The target is Minor tail protein: MSTVYLILNETTFIGTDQVTTEPVEVYDNLQGAMDWIHDLAQDNDVLVEDDANSVYIPPAEGIETDEYYIIEMELKS

The starting antibody Fv, numbered sequentially along each chain: VH: QVQLKESGPDLVQPSQTLSLTCTVSGFFLSSHDVHWVRQPPGKGLEWVGTLWSGGSANYNSALKSRLSISRDTSKNQVFLKLSSLETEDTAMYYCTRIPRGTPYRKRLKYWGQGTSVTVSS VL: DIQMTQTTSSLSASLGDRVTFSCRASQDIDKYLNWYQQKPDGTVKLLIFYTSTLQSGVPSRFSGSGSGTDYSLTIANLEQEDFATYFCQQSYDDSFTFGSGTKLEIK

This is the structural model for those sequences.
Amino acid sequence: MSTVYLILNETTFIGTDQVTTEPVEVYDNLQGAMDWIHDLAQDNDVLVEDDANSVYIPPAEGIETDEYYIIEMELKS
Amino acid sequence: QVQLKESGPDLVQPSQTLSLTCTVSGFFLSSHDVHWVRQPPGKGLEWVGTLWSGGSANYNSALKSRLSISRDTSKNQVFLKLSSLETEDTAMYYCTRIPRGTPYRKRLKYWGQGTSVTVSS
Amino acid sequence: DIQMTQTTSSLSASLGDRVTFSCRASQDIDKYLNWYQQKPDGTVKLLIFYTSTLQSGVPSRFSGSGSGTDYSLTIANLEQEDFATYFCQQSYDDSFTFGSGTKLEIK
Repeated sequence: MSTVYLILNETTFIGTDQVTTEPVEVYDNLQGAMDWIHDLAQDNDVLVEDDANSVYIPPAEGIETDEYYIIEMELKS
Repeated sequence: QVQLKESGPDLVQPSQTLSLTCTVSGFFLSSHDVHWVRQPPGKGLEWVGTLWSGGSANYNSALKSRLSISRDTSKNQVFLKLSSLETEDTAMYYCTRIPRGTPYRKRLKYWGQGTSVTVSS
Repeated sequence: DIQMTQTTSSLSASLGDRVTFSCRASQDIDKYLNWYQQKPDGTVKLLIFYTSTLQSGVPSRFSGSGSGTDYSLTIANLEQEDFATYFCQQSYDDSFTFGSGTKLEIK
């Protein structure tokens, strides 16, 4: 068994309760996932959230929130 | 700081092959796509092709038969080769990068200053 | 490939004016439309992406709108630095095609 770190993109929409969540990237180490999030933040001129290893990027039209965050999972074989 | 800088010959002859280099800093080529865009004198911008982070390339259909885009990730370099040059290939050539994010955020945010290429006998 | 059309090659305007640039796609591009400014020295800058989202550091006098095949860029209250060439570019597919550009000239 090994630990993997998955980056998810979660989008909420204006005027509905609809939420979408999509896997974006996976790393076998936390630092790789954190580097991905910080690179995303830099590219979008925003700051990473201090205690969640996540970032909100400016939403497109019709989107209320656009968030990327890391989750830890076990890779089972 | 994300930076891109184009380099190569400023004068080449028809029928020869153009070789341009885009040298990047502030990011890894294995993690980001790089695009080539050109502008003929007095005309608009034309997308030339994209080198995807995975190493494969996509090309403008009008140039595809003469075009090759590749990289050396250890040297932070992306290469453009355009064969069978014509005077119409005279242009300013730029390399650019899109930011990381969802598909609706694809935009050419980072631009090199460009390199001028003249194809003339 | 998706064709991007900017039928107006140049516009003339005075400082303080409001101008609007038009761009049309050969198919529905679902708001995947960006705008770029090119200064006379050849430098290119992203202004707006996904139809209406301003790039960080771009003044609020710039705005974008549109849907389907028809898109526009508006500059309110023109300033000296706004006299440049403006390009639309679709990001709907992997070909990233540009319009031919519209040059904004001082009257």

No experiment stands behind the structures or outcomes here; all are predictions.

The first trial changes heavy arginine 100 to proline and is computed to be strongly unfavorable. Arg100 packs against the target's Trp36 and Leu40, forms a salt bridge with Asp39, and hydrogen bonds through its backbone to Asp43 and Asn44. Proline lacks the reach, the charge and the backbone NH, which may be why no reliable complex is predicted.

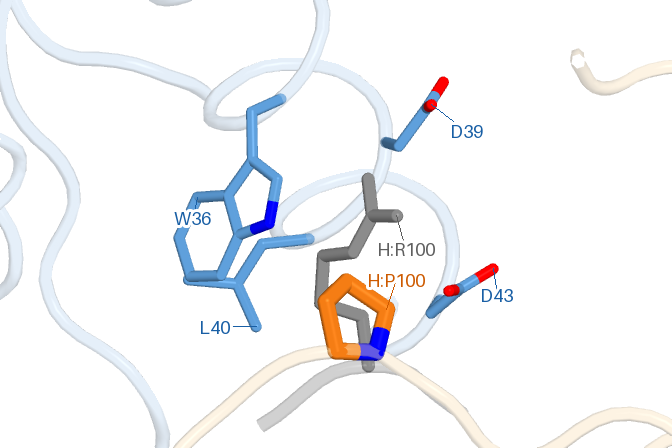
Heavy arginine 100 (old, gray) to proline (new, orange), with target Trp36, Asp39, Leu40 and Asp43 in blue. Dashes in these pictures mark polar contacts in a single prediction; the text counts only contacts that most of the models share.

Trial 2 combines heavy tyrosine 104 to serine, heavy lysine 109 to asparagine, light tyrosine 50 to aspartate and light serine 56 to valine. The set is expected to hurt badly. It removes both aromatic rings resting on target Ala60, along with Lys109's salt bridge to target Asp45, which Ser56 also touches. The variant has no dependable pose, and no single mutation can be blamed.

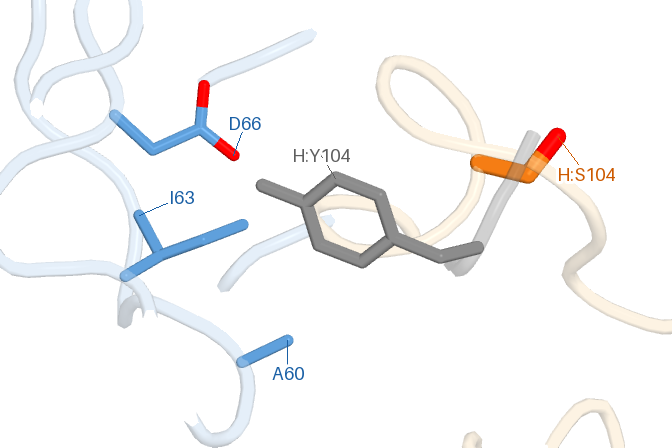
Heavy tyrosine 104 to serine, overlaid on the earlier pose, with target Ala60, Ile63 and Asp66.

In trial 3, heavy arginine 105 to leucine is computed to be favorable and becomes the running best. Arginine packs on target Ile57, hydrogen bonds to the Pro58 backbone and pairs with Asp66; leucine simply rests on Pro58. Light Tyr50 gains contact with target Glu61, while heavy Tyr104 loses its bond to Asp66 and heavy Thr102 its packing on Tyr68. The contacts do not readily explain the gain.

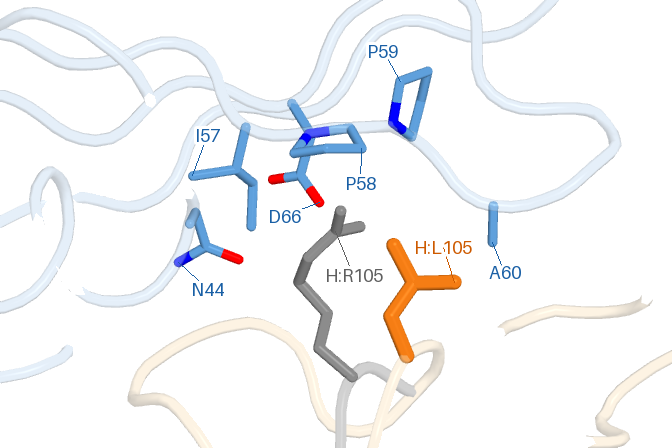
Heavy arginine 105 to leucine, with target Asn44, Ile57, Pro58, Pro59, Ala60 and Asp66.

Trial 4, heavy threonine 102 to proline, is expected to help and is carried forward. Threonine now only grazes the target, whereas proline packs on its Ile57. Heavy Tyr104 regains its bond to Asp66, adds one to the Pro58 backbone and packs on Pro59, though light Tyr50 lets go of Glu61. Proline may stiffen the CDR-H3 loop in a shape that seats the tyrosine well.

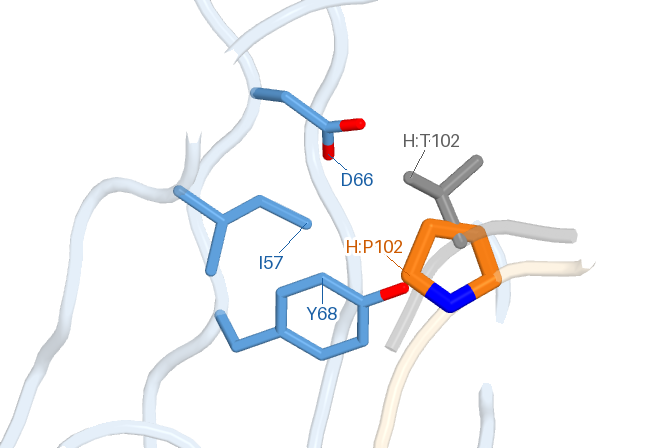
Heavy threonine 102 to proline, with target Ile57, Asp66 and Tyr68.

Trial 5 pairs heavy tyrosine 104 to glycine with light serine 56 to threonine, and is computed to be unfavorable. Threonine adds a hydrogen bond to target Asp45, but glycine keeps none of the tyrosine's hold on Pro58, Pro59, Ala60 and Asp66. The missing ring and hydroxyl are the likelier cause, though neither mutation is tested alone.

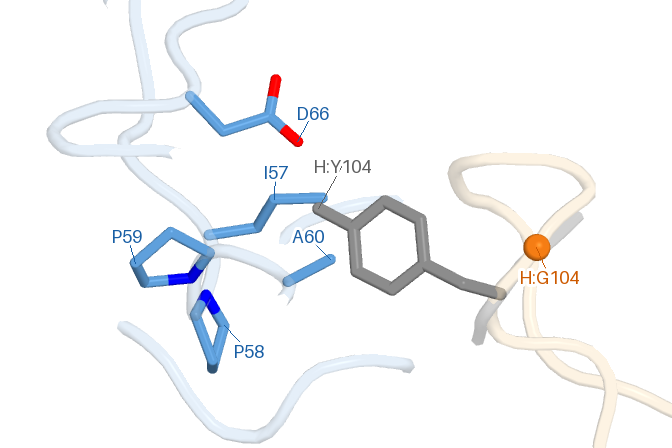
Heavy tyrosine 104 to glycine, with target Ile57, Pro58, Pro59, Ala60 and Asp66.

Trial 6 changes heavy arginine 97 to asparagine, isoleucine 98 to arginine, tyrosine 104 to valine and lysine 109 to alanine. Together they are expected to hurt severely. Arg97's salt bridge to target Asp43 and Lys109's to Asp45 go, along with the tyrosine ring. An arginine at 98, previously on the fringe of Asp43, apparently cannot compensate, and no trustworthy pose emerges.

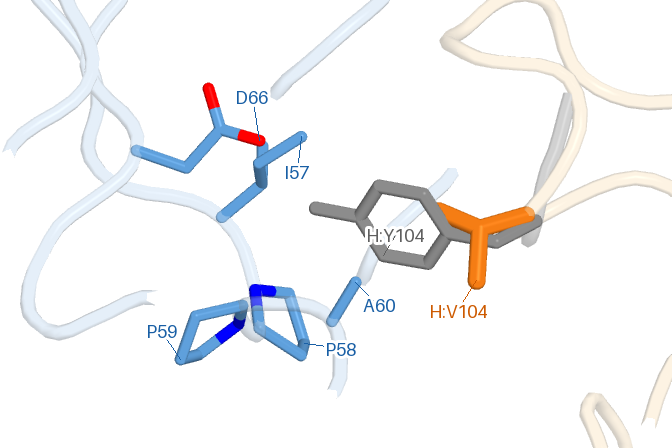
Heavy tyrosine 104 to valine, overlaid on the earlier pose, with target Ile57, Pro58, Pro59, Ala60 and Asp66.

Trial 7 takes heavy proline 102 to glutamate, tyrosine 104 to phenylalanine, arginine 107 to serine and lysine 109 to arginine, a combination computed to be highly unfavorable. Phenylalanine lacks the hydroxyl for target Asp66, serine is probably too short to replace Arg107 at Asp43 and Asn44, and glutamate brings negative charge toward an acidic surface. Any of these could matter, but the binding pose is too uncertain to say.

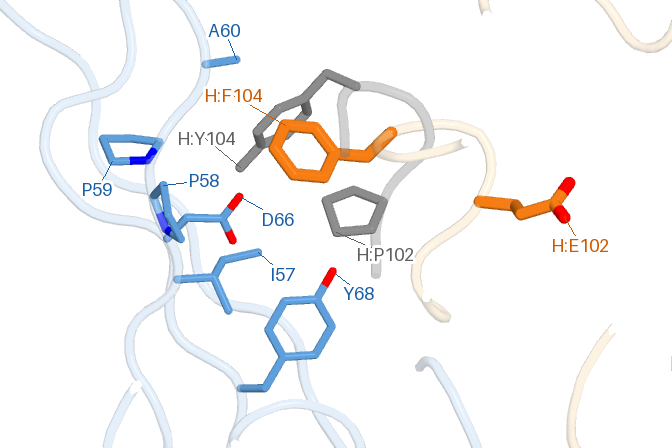
Heavy tyrosine 104 to phenylalanine and proline 102 to glutamate, overlaid on the earlier pose, with target Ile57, Pro58, Pro59, Ala60, Asp66 and Tyr68.

Heavy glycine 101 to phenylalanine, in trial 8, is expected to hurt. Where glycine just brushes target Leu40, phenylalanine packs on Val24, Trp36, Leu40 and Tyr68, and its backbone bonds to Asn44. But neighboring heavy Arg100 loses its packing on Leu40 and its backbone bonds to Asp43 and Asn44. The ring seems to win its contacts by displacing more valuable ones.

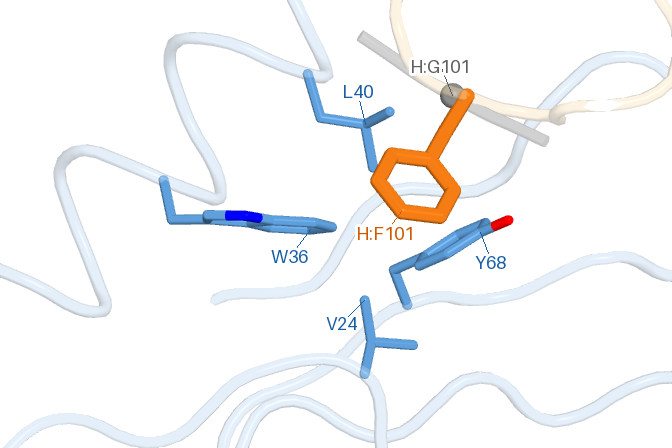
Heavy glycine 101 to phenylalanine, with target Val24, Trp36, Leu40 and Tyr68.

Trial 9 changes heavy arginine 100 to glycine, proline 102 to threonine, tyrosine 104 to arginine and leucine 105 to arginine. The result is computed to be very unfavorable. Thr102 and Arg105 recover starting-design contacts with target Tyr68 and Asp66, respectively. However, Gly100 hardly reaches the target helix, and Arg104 packs only on Ile63. Weakening both of those anchors plausibly outweighs what returns.

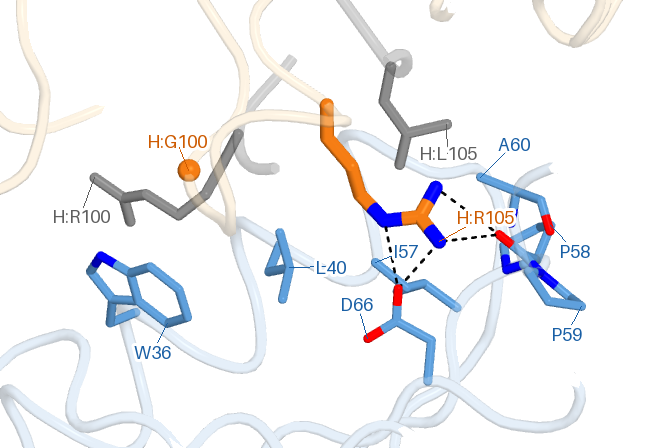
Heavy arginine 100 to glycine and leucine 105 to arginine, with target Trp36, Leu40, Ile57, Pro58, Pro59, Ala60 and Asp66.

Trial 10, heavy histidine 32 to arginine in CDR-H1, is computed to be roughly neutral and is not kept. Histidine packs on and hydrogen bonds to target Asp39, while arginine forms salt bridges with Asp39 and Asp43. Heavy Arg100 and Arg97 already pair with those aspartates, so more charge may add little.

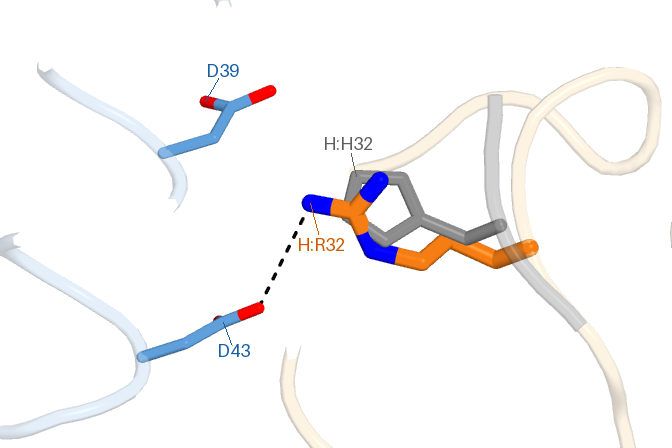
Heavy histidine 32 to arginine, with target Asp39 and Asp43.

In trial 11, heavy arginine 100 to valine is expected to hurt greatly. Valine still packs on target Trp36, Asp39 and Leu40 and keeps the backbone bond to Asp43, but the Asp39 salt bridge and the backbone bond to Asn44 disappear. Hydrophobic packing alone looks insufficient here.

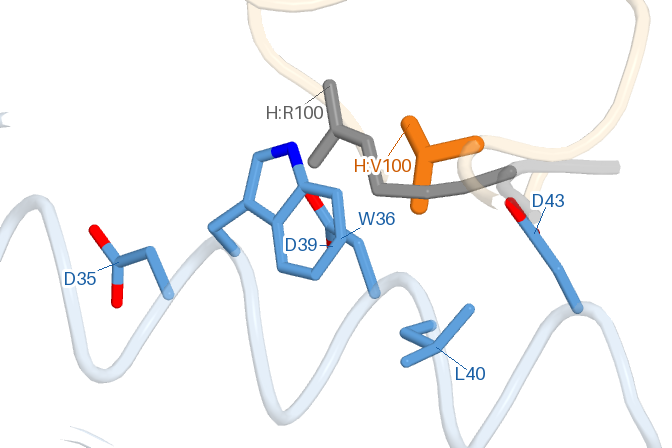
Heavy arginine 100 to valine, with target Asp35, Trp36, Asp39, Leu40 and Asp43.

Trial 12 changes heavy tyrosine 110 to histidine, which is computed to be sharply unfavorable. Tyrosine both packs on and hydrogen bonds to target Asp43, and the shorter histidine scarcely meets it. Heavy Tyr104 also shifts from target Pro59 toward Ile63. Position 110 appears to need tyrosine's full reach.

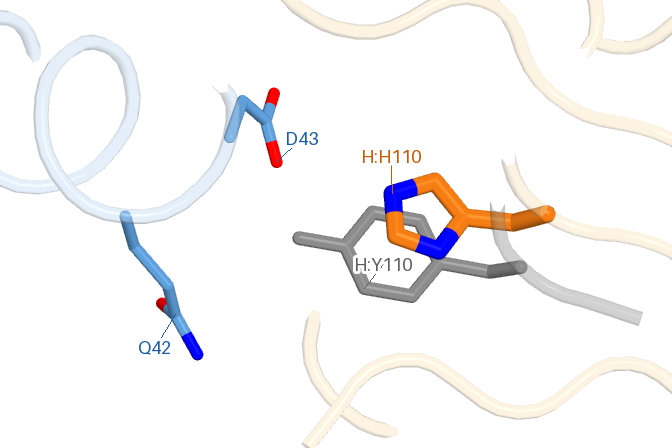
Heavy tyrosine 110 to histidine, with target Gln42 and Asp43.

Light serine 56 to arginine, in trial 13, is expected to make little difference, so the running best stands. Either residue packs on target Asp45, and arginine forms no salt bridge there. An opposite charge nearby does not guarantee a pairing.

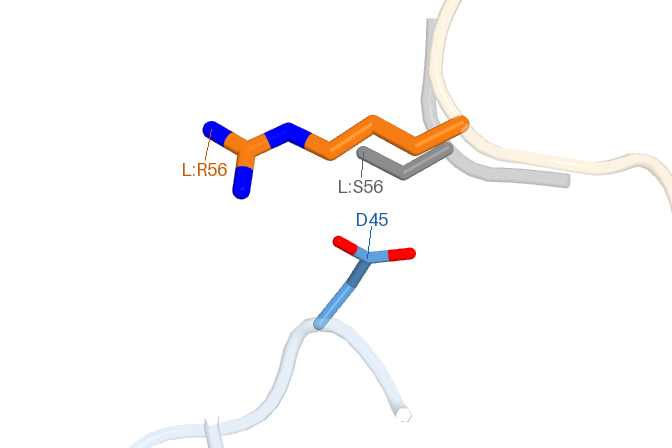
Light serine 56 to arginine, with target Asp45.

Trial 14 combines heavy histidine 32 to tyrosine with heavy leucine 105 to arginine. The pair is expected to help and becomes the running best. Tyr32 keeps the hydrogen bond to target Asp39. Leu105 has only a glancing contact by now, whereas arginine packs on target Asn44, Ile57 and Pro58 and bonds to Asn44, a bond that heavy Arg107 gives up. This differs from its original pairing with Asp66, perhaps because Pro102 has reshaped the loop. The credit cannot be divided between the mutations.

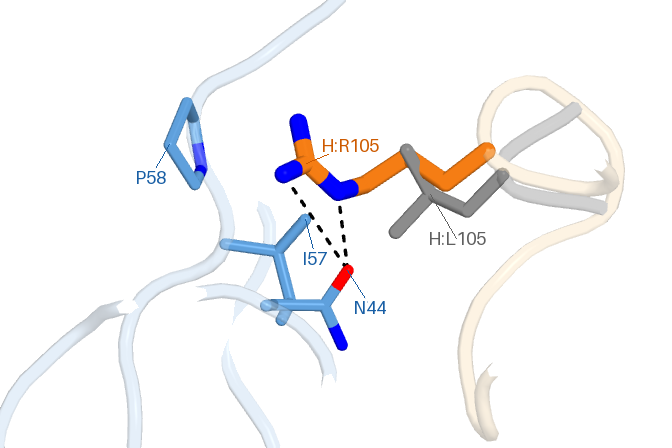
Heavy leucine 105 to arginine, with target Asn44, Ile57 and Pro58.

Trial 15 brings heavy phenylalanine 28 to serine, asparagine 58 to tyrosine and arginine 100 to lysine, plus light serine 95 to proline. The set is computed to be favorable and is kept. Only position 100 has steady target contact. Lysine preserves the packing on Trp36 and Leu40 and the backbone bonds to Asp43 and Asn44, and lies against Asp39 without a salt bridge. Heavy Tyr32 moves its hydrogen bond from Asp39 to Asp43. The source of the gain is unclear, but that salt bridge appears dispensable.

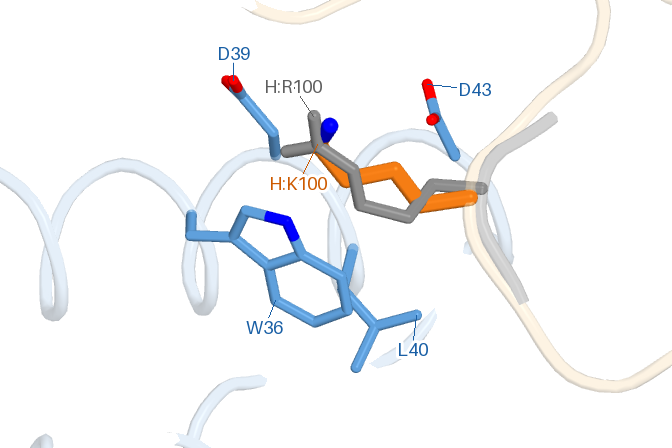
Heavy arginine 100 to lysine, with target Trp36, Asp39, Leu40 and Asp43.

That design is the overall best, with a confidently modelled interface and a large predicted improvement over the start. It carries heavy Ser28, Tyr32, Tyr58, Lys100 and Pro102 and light Pro95, with heavy 105 back at arginine: VH: QVQLKESGPDLVQPSQTLSLTCTVSGFSLSSYDVHWVRQPPGKGLEWVGTLWSGGSAYYNSALKSRLSISRDTSKNQVFLKLSSLETEDTAMYYCTRIPKGPPYRKRLKYWGQGTSVTVSS VL: DIQMTQTTSSLSASLGDRVTFSCRASQDIDKYLNWYQQKPDGTVKLLIFYTSTLQSGVPSRFSGSGSGTDYSLTIANLEQEDFATYFCQQSYDDPFTFGSGTKLEIK

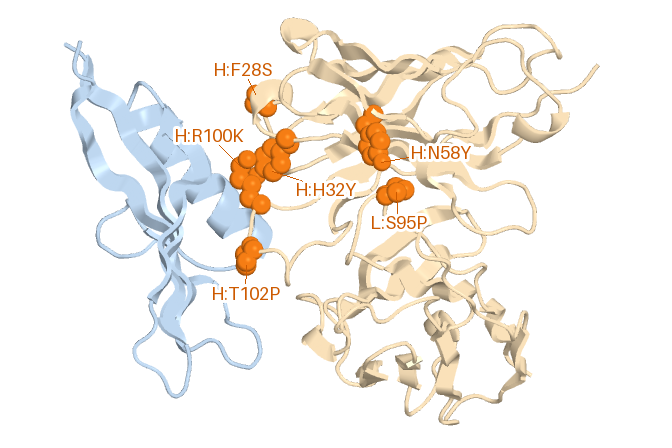
The final complex, with the target pale blue, the binder pale orange and side chains that differ from the start as orange spheres.

The predictions favor a positively charged CDR-H3 along the target's acidic helix. Heavy 100 suits a long, basic side chain, lysine or arginine, lying over Trp36 and Leu40 with its backbone bonded to Asp43 and Asn44. Heavy Tyr32, Arg97 and Tyr110 surround target Asp43, while heavy Arg107 meets Asn44 and Lys109 pairs with Asp45. At the target's nearby loop and strands, the models favor heavy Pro102 against Ile57 and heavy Tyr104 spanning Pro59, Ala60 and Asp66, although Tyr104 is only ever replaced alongside other mutations. Heavy 105 accepts leucine or arginine depending on context, and light Lys31 and Tyr50 support the edge at target Glu61 and Ala60.

The predictions argue against short side chains at heavy 100, trimming the tyrosines at heavy 104 or 110, and a bulky ring at heavy 101. Extra positive charge at heavy 32 or light 56 brings no clear computed benefit.